# Design review: a nanobody against PTS lactose/cellobiose transporter subunit IIA

The target is PTS lactose/cellobiose transporter subunit IIA from Bombilactobacillus bombi.

Target sequence: MNDKLVSIAMNIILHAGDARKLISEAGDNIANLQLNKAEKKLQSAHESILLAHKAQTNLLQKEANGENIPYSILFNHAQDTLMATTTEFNCTKQLIKLVKTFIKNKQEEDIK

Starting nanobody, numbered sequentially rather than by an antibody scheme: EVQLVESGGGLVQAGGSLRLSCVASGITLSRRILAWYRQPPGNERDWVATILGREEFYADSVKGRFTVSRDNAKNTLYLQMNSLEPEDTATYYCWDEKESIWGQGTLVTVSS

Predicted complex (target, then binder):
């Protein structure tokens, strides 16, 4: 693998890892019904995901410009990690929506 | 608790050598993606080297001069740095991909 491309793969892995850690912490906040904290954590995680996507875009642009991007386990790991992290992010966003709806429905039931 | 502790930094003249160590606790380093990064004064952290199984990856700037290795019995990651240049001056950090954690860093100063 071209060493410049290895550096890009490492950037994807690093930024996706940072996001994954923040998403996990958001999950802990949701479990404690600290939804505002969870949303702030997801905002920070989203910023890290965008950095990982920027690095991925740079890699794709290099391939489109004719650079050889050899197949390697490190490159595969980087792409898999980013996809898993993005999925976890989206799922955690849906969890917040679900919990908000449940709280709202419970509050409306109690008024009735 | 998971911790990474770097050591082995110091002042060295250009052309010299240093060996950095990163001792892990709370995790075993076998079967992990482990990396060295460095942060030059006033700059962002830059990727230096990665070890994944038997594969070693290096940034262009250190290729042929630095060697990353792992001693599973001592639960320690190493960075052998040879032919040091003033541009290698930085705080060096080890990073564990799985937990996405950093050590506290060890300063390397290369004087001309």
């Amino acid at each position: 693998m071209n060493d410049k491309l290895v550096s890009i793969a490492m950037n994807i892995i690093l930024h996706a890892g940072d996001a994954r850690k923040l998403i996990s912490e958001a999950g802990d906040n949701i479990a404690n019904l600290q939804l505002n904290k969870a949303e702030k954590k997801l905002q920070s995680a989203h910023e890290s995901i965008l950095l990982a996507h920027k690095a991925q875009t740079n890699l794709l642009q290099k391939e489109a410009n004719g650079e050889n991007i050899p197949y390697s386990i490190l490159f595969n790991h980087a792409q898999d990690t980013l996809m898993a992290t993005t999925t976890e992010f989206n799922c955690t966003k849906q969890l917040i929506k679900l919990v908000k709806t449940f709280i709202k429905n419970k509050q409306e039931e109690d008024i009735k | 608790e998971v911790q990474l502790v770097e050591s082995g930094g110091g002042l060295v003249q250009a052309g010299g050598s240093l060996r950095l160590s990163c001792v892990a606790s709370g995790i075993t380093l076998s079967r992990r993606i482990l990396a060295w990064y460095r942060q030059p004064p006033g700059n962002e952290r830059d990727w230096v080297a990665t070890i994944l199984g038997r594969e070693e990856f290096y940034a262009d700037s250190v290729k042929g001069r630095f060697t990353v290795s792992r001693d599973n019995a001592k639960n320690t990651l190493y960075l052998q740095m040879n032919s040091l240049e003033p541009e290698d001056t930085a705080t060096y950090y080890c990073w564990d991909e799985k937990e996405s954690i950093w050590g506290q860093g060890t300063l390397v100063t290369v004087s001309s």

All structures and binding outcomes here are computed predictions, not laboratory measurements.

## The CDR loops and the target surface around I13 and H77

The first mutant, Y58F in CDR2, is predicted to bind about as well as the starting design, which serves as the reference. Tyrosine and phenylalanine both only graze target D3, so the hydroxyl appears to contribute little. The mutation is not kept.

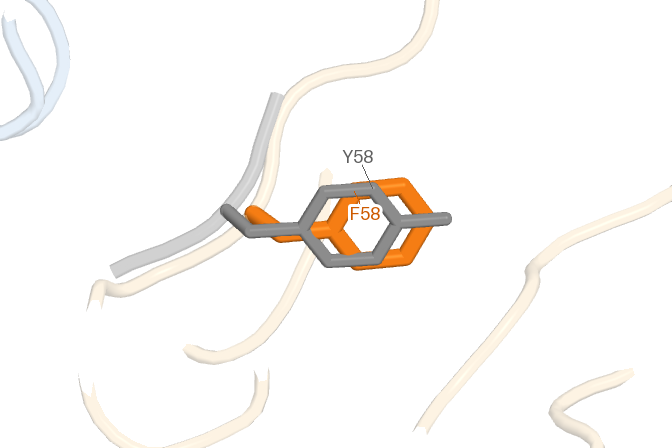
Y58F, with the old side chain in gray and the new one in orange; target residues, blue in these close-ups, are too distant to appear here. Each close-up shows one of several predicted models, with close polar atoms joined by dashes; the description keeps to bonds found in a majority of the models.

E97F in CDR3 is expected to reduce affinity sharply. In the reference, E97 rests against target I13 and H77 and hydrogen-bonds to the histidine, whereas the mutant cannot be placed reliably on the target. A phenyl ring cannot make that bond and may be too bulky for the site, so E97 stays.

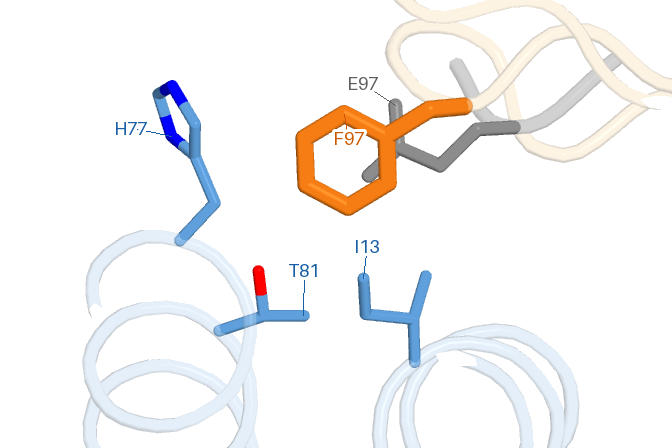
E97F beside target I13, H77 and T81.

With L29I in CDR1, predicted binding is essentially unchanged. Neither isomer makes a persistent contact with the target, and the reference keeps its leucine.

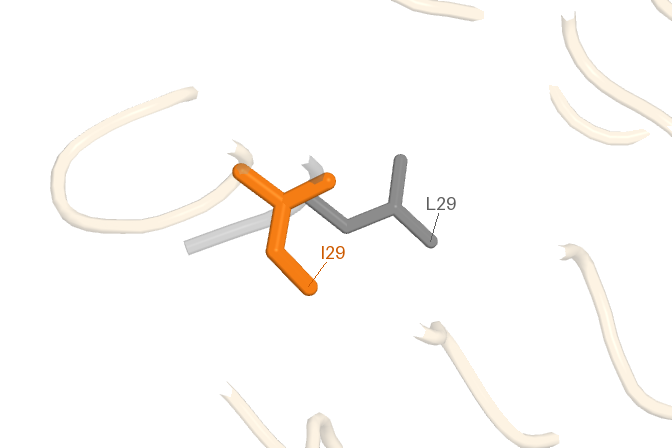
L29I, with no target residue near enough to draw.

The calculation is indifferent to the pair Y58T and I101R, and neither is adopted. Threonine skims target D3 much as tyrosine does, while arginine gives up the faint contact of I101 with target K21. Nearby, binder S100 gains a hydrogen bond to target D18, with no net benefit in this mutant.

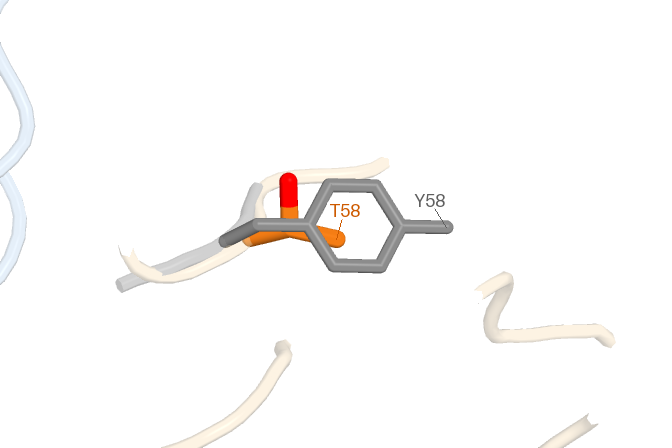
Y58T, with no target residue within drawing distance.

W95Y in CDR3 is predicted to weaken binding and is set aside. The tryptophan lies against target I13 and L14, adjacent hydrophobic residues on a helix. The mutant yields no dependable bound structure, but a plausible reading is that the smaller, more polar tyrosine covers this patch less well than the indole.

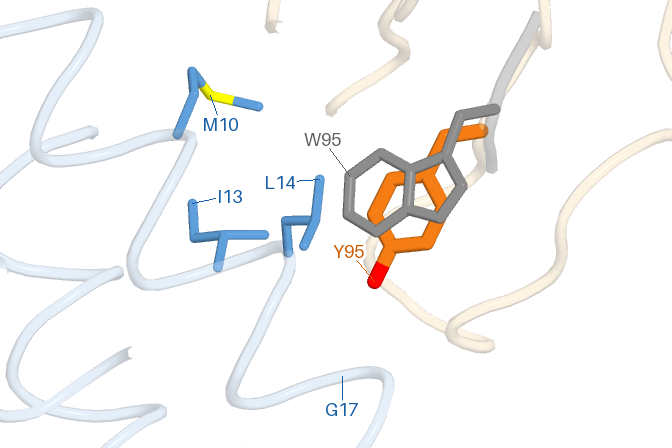
W95Y among target M10, I13, L14 and G17.

## CDR2 near target I73 and L74, and the adjoining CDR3

Combining L52F in CDR2 with E99Y in CDR3 is expected to enhance affinity, and this mutant becomes the reference. L52 sits against target I73 and L74; the phenylalanine keeps both and extends to H77. Position 99 only brushes target K21 before and after, although its neighbor S100 gains a hydrogen bond to target D18 and a backbone hydrogen bond to K21. Broader packing by the ring at 52 is an attractive explanation, but better seating of CDR3 could also contribute, and this mutant does not separate the two mutations.

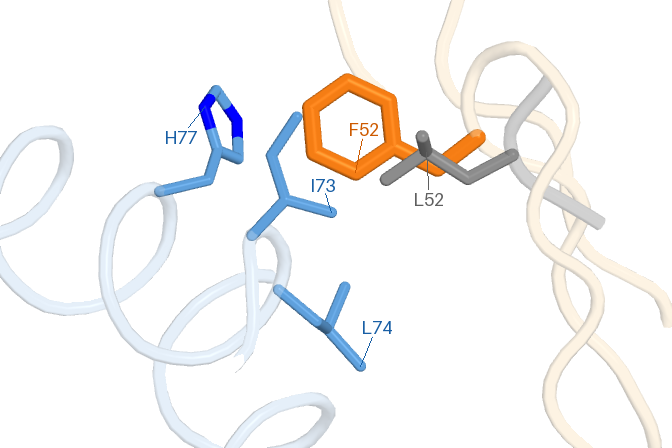
L52F with target I73, L74 and H77.

E97R is strongly disfavored by the calculation relative to the new reference, and is dropped. The glutamate contacts target I13 and hydrogen-bonds to H77; with arginine, no convincing binding mode emerges. Arginine is longer and reverses the charge. Together with E97F, this suggests that the site suits a modestly sized, negatively charged hydrogen-bond acceptor.

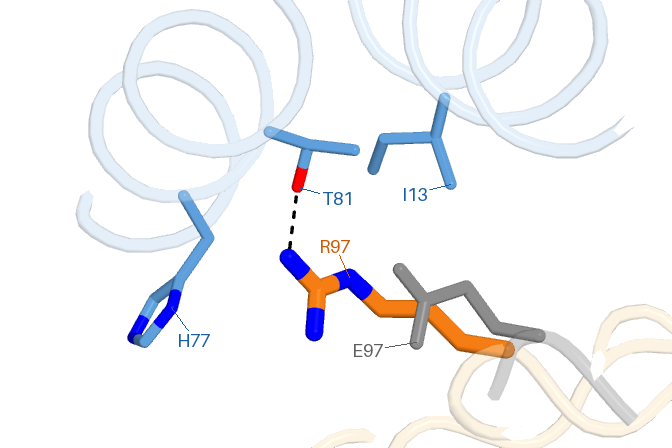
E97R near target I13, H77 and T81.

The mutant carrying E55N and Y99K leaves expected affinity about where it is, so the reference stands. Position 55 remains at the fringe of target I73, and position 99 at the fringe of K21. Even a lysine close to that target lysine is tolerated here. This hints that Y99 is not essential to the earlier gain, though the accompanying E55N leaves room for doubt.

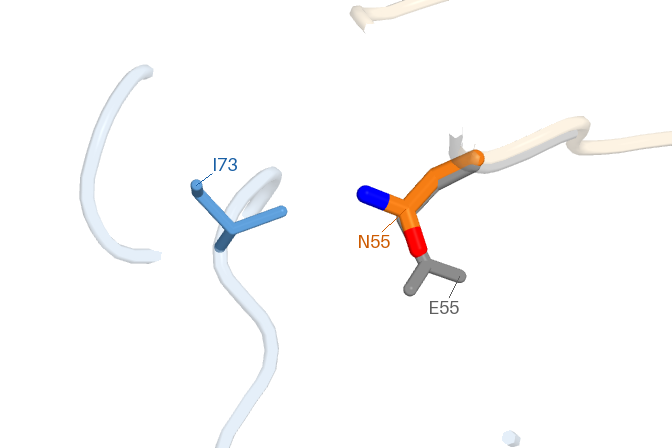
E55N next to target I73.

F57I together with Y99F is predicted to weaken binding greatly, and neither is retained. F57 packs against target V6 and L74, which isoleucine hardly reaches. Position 99 stays marginal to target K21, but binder S100 loses its backbone hydrogen bond to K21, and binder K63 no longer packs against target D3. Removing the ring that spans V6 and L74 is the likelier cause, although Y99F cannot be ruled out.

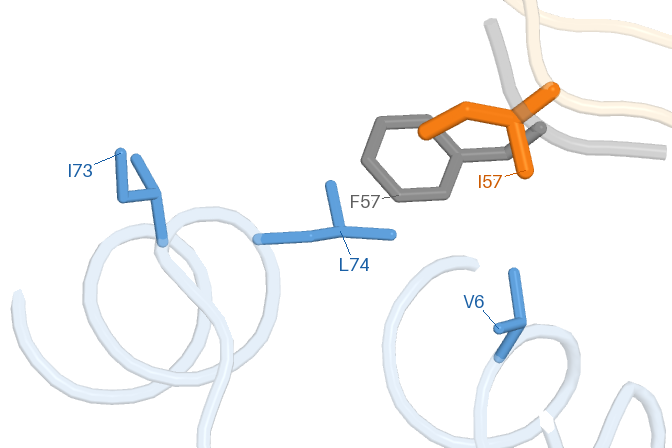
F57I with target V6, I73 and L74.

## CDR3 along the target helix from I13 to K21, with CDR2 alongside

A large drop in affinity is expected for E55P with W95K, so the reference is unchanged. E55 makes only glancing contact with target I73, while W95 covers target I13 and L14. The mutant has no trustworthy placement. A flexible, charged lysine is probably a poor cover for that hydrophobic patch, in line with W95Y, but proline may also distort CDR2.

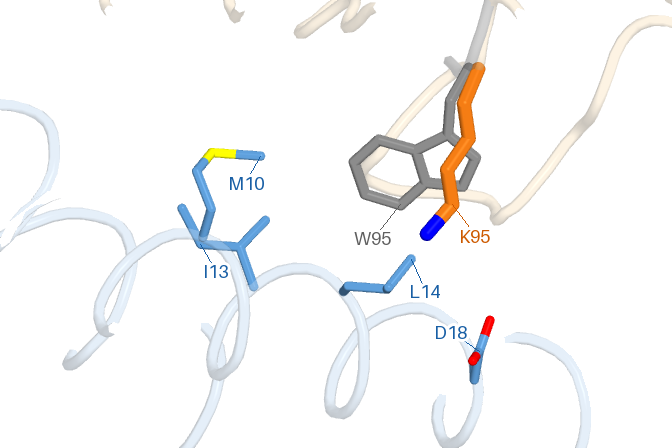
W95K laid onto the pose of the reference, with target M10, I13, L14 and D18.

The calculation heavily disfavors F57I paired with S100R, and the pair is discarded. In the reference, F57 bridges target V6 and L74, and S100 nestles against target G17 and K21 while hydrogen-bonding to D18 and, through its backbone, to K21. The mutant's contacts are too uncertain to read. Glycine lets a partner approach the helix closely, perhaps leaving no room for arginine, but F57I also appears in an earlier disfavored mutant and may share the blame.

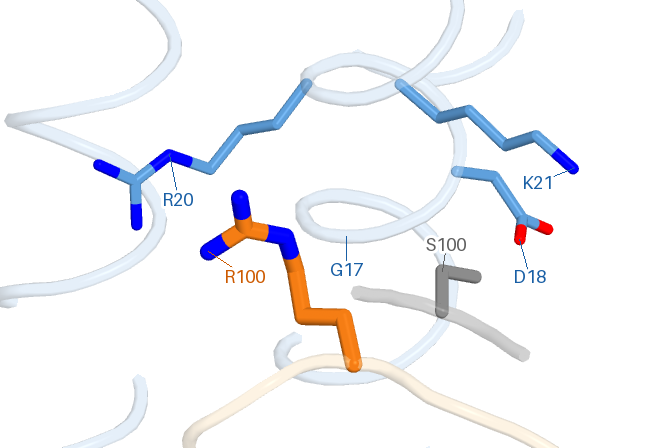
S100R beside target G17, D18, R20 and K21.

S100E alone is predicted to weaken binding severely and is not kept. The serine's snug arrangement with target G17, D18 and K21 gives way to a complex that cannot be modelled with confidence. This time the effect belongs to position 100. Glutamate is probably too long for the space over G17, and it would bring a negative charge toward D18.

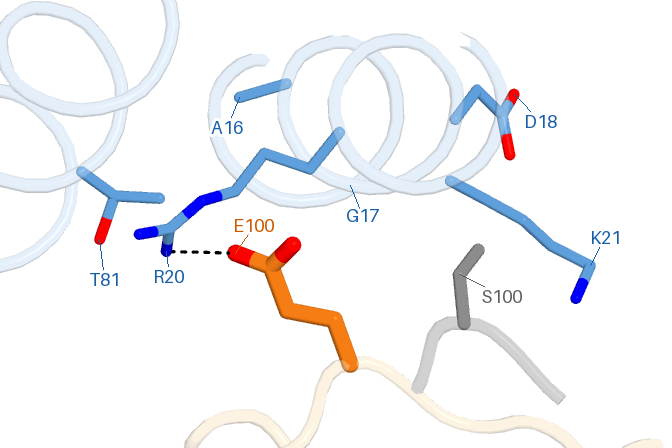
S100E with target A16, G17, D18, R20, K21 and T81.

Y58H makes no appreciable difference to predicted binding, and Y58 remains. Histidine loses even the slight touch on target D3. Along with the phenylalanine and threonine mutants, this marks position 58 as peripheral.

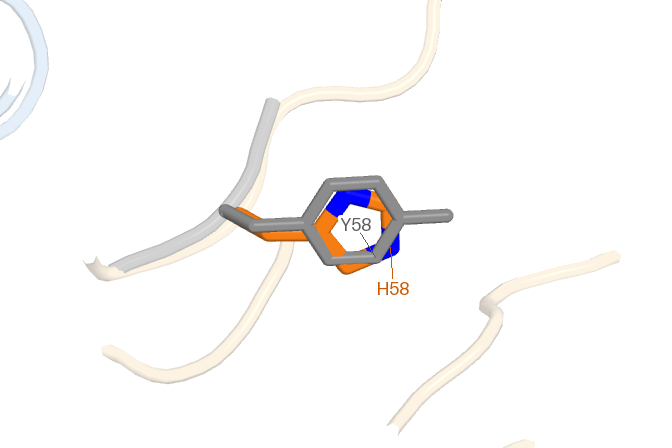
Y58H, with no target residue close enough to be shown.

S100D is expected to reduce affinity, so serine is retained. Aspartate still fits against target G17 and K21, keeps the backbone hydrogen bond to K21, and hydrogen-bonds to the backbone of D18. However, its carboxylate lies close to that of D18. Repulsion plausibly explains the loss, and the shorter side chain may explain why it is milder than with glutamate.

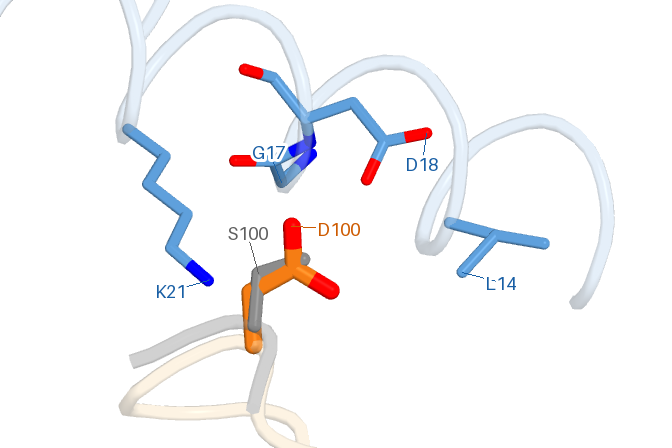
S100D among target L14, G17, D18 and K21.

## CDR3 and CDR1 at target I13 and H77

E97H with Y99M is markedly disfavored by the calculation and is not carried forward. Like glutamate, H97 contacts target I13 and hydrogen-bonds to H77, and it adds packing against H77 and T81. M99, like tyrosine, scarcely meets target K21. Elsewhere, binder D60 gains a backbone hydrogen bond to target D3, but binder K63 loses its packing and salt bridge with D3, and S100 loses its backbone bond to K21. These scattered changes suggest that the nanobody shifts on the target. Neither mutation is isolated, but the result fits a preference for glutamate at 97 that a hydrogen bond alone does not satisfy.

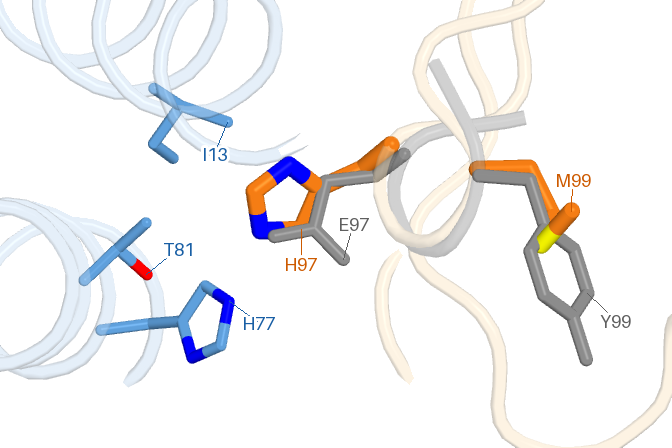
The E97H and Y99M mutant, with target I13, H77 and T81.

I33L in CDR1 is predicted to strengthen binding, and the mutant becomes the reference. Isoleucine leans on target H77, whereas leucine leans on I13; binder F52 also gives up its packing against target L74. Moving the branch one carbon farther from the backbone may give a more comfortable hydrophobic fit, but the contacts alone do not explain the gain.

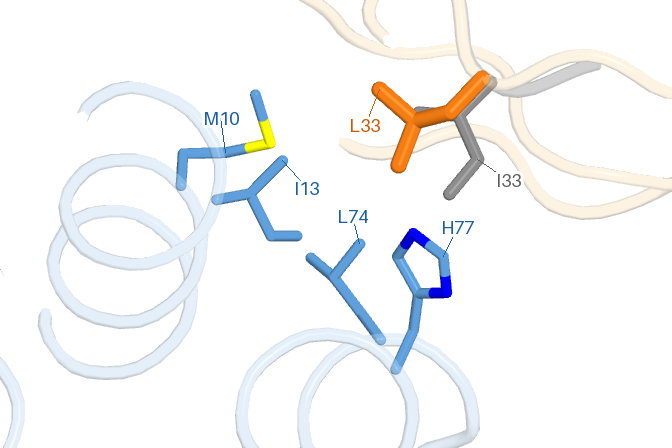
I33L with target M10, I13, L74 and H77.

## The interface as a whole

The best design carries I33L, L52F and E99Y. It is predicted to bind far more strongly than the starting nanobody, with moderate confidence in the modelled interface.

Final sequence: EVQLVESGGGLVQAGGSLRLSCVASGITLSRRLLAWYRQPPGNERDWVATIFGREEFYADSVKGRFTVSRDNAKNTLYLQMNSLEPEDTATYYCWDEKYSIWGQGTLVTVSS

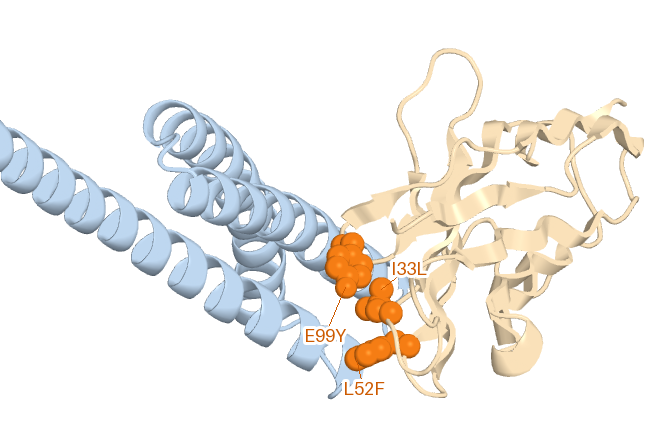
The whole final complex, with the target in pale blue, the binder in pale orange and the side chains changed from the start as orange spheres.

The predictions favor a hydrophobic, largely aromatic binder surface over target V6, M10, I13, L14, I73 and L74. Tryptophan is preferred at binder position 95, against I13 and L14, and leucine over isoleucine at 33, against I13. Phenylalanine appears to suit position 52, against I73 and H77, and position 57, against V6 and L74, though the evidence for both comes from paired mutations. Binder Y37 and W102 also cover L14, W47 lies across V6, S7 and M10, and T50 meets M10; these positions are untested.

Among polar contacts, the calculation favors glutamate at binder position 97, bonded to target H77, and a small, uncharged serine at 100, bonded to target D18 and K21. The salt bridge from binder K63 to target D3 also looks worth preserving, although it is not probed directly. Binder positions 29, 55, 58, 99 and 101 each accept at least one substitution with little predicted effect.

The predictions argue against giving up the large rings at 95 and probably 57, placing aromatic or positively charged side chains at 97, and adding length or negative charge at 100.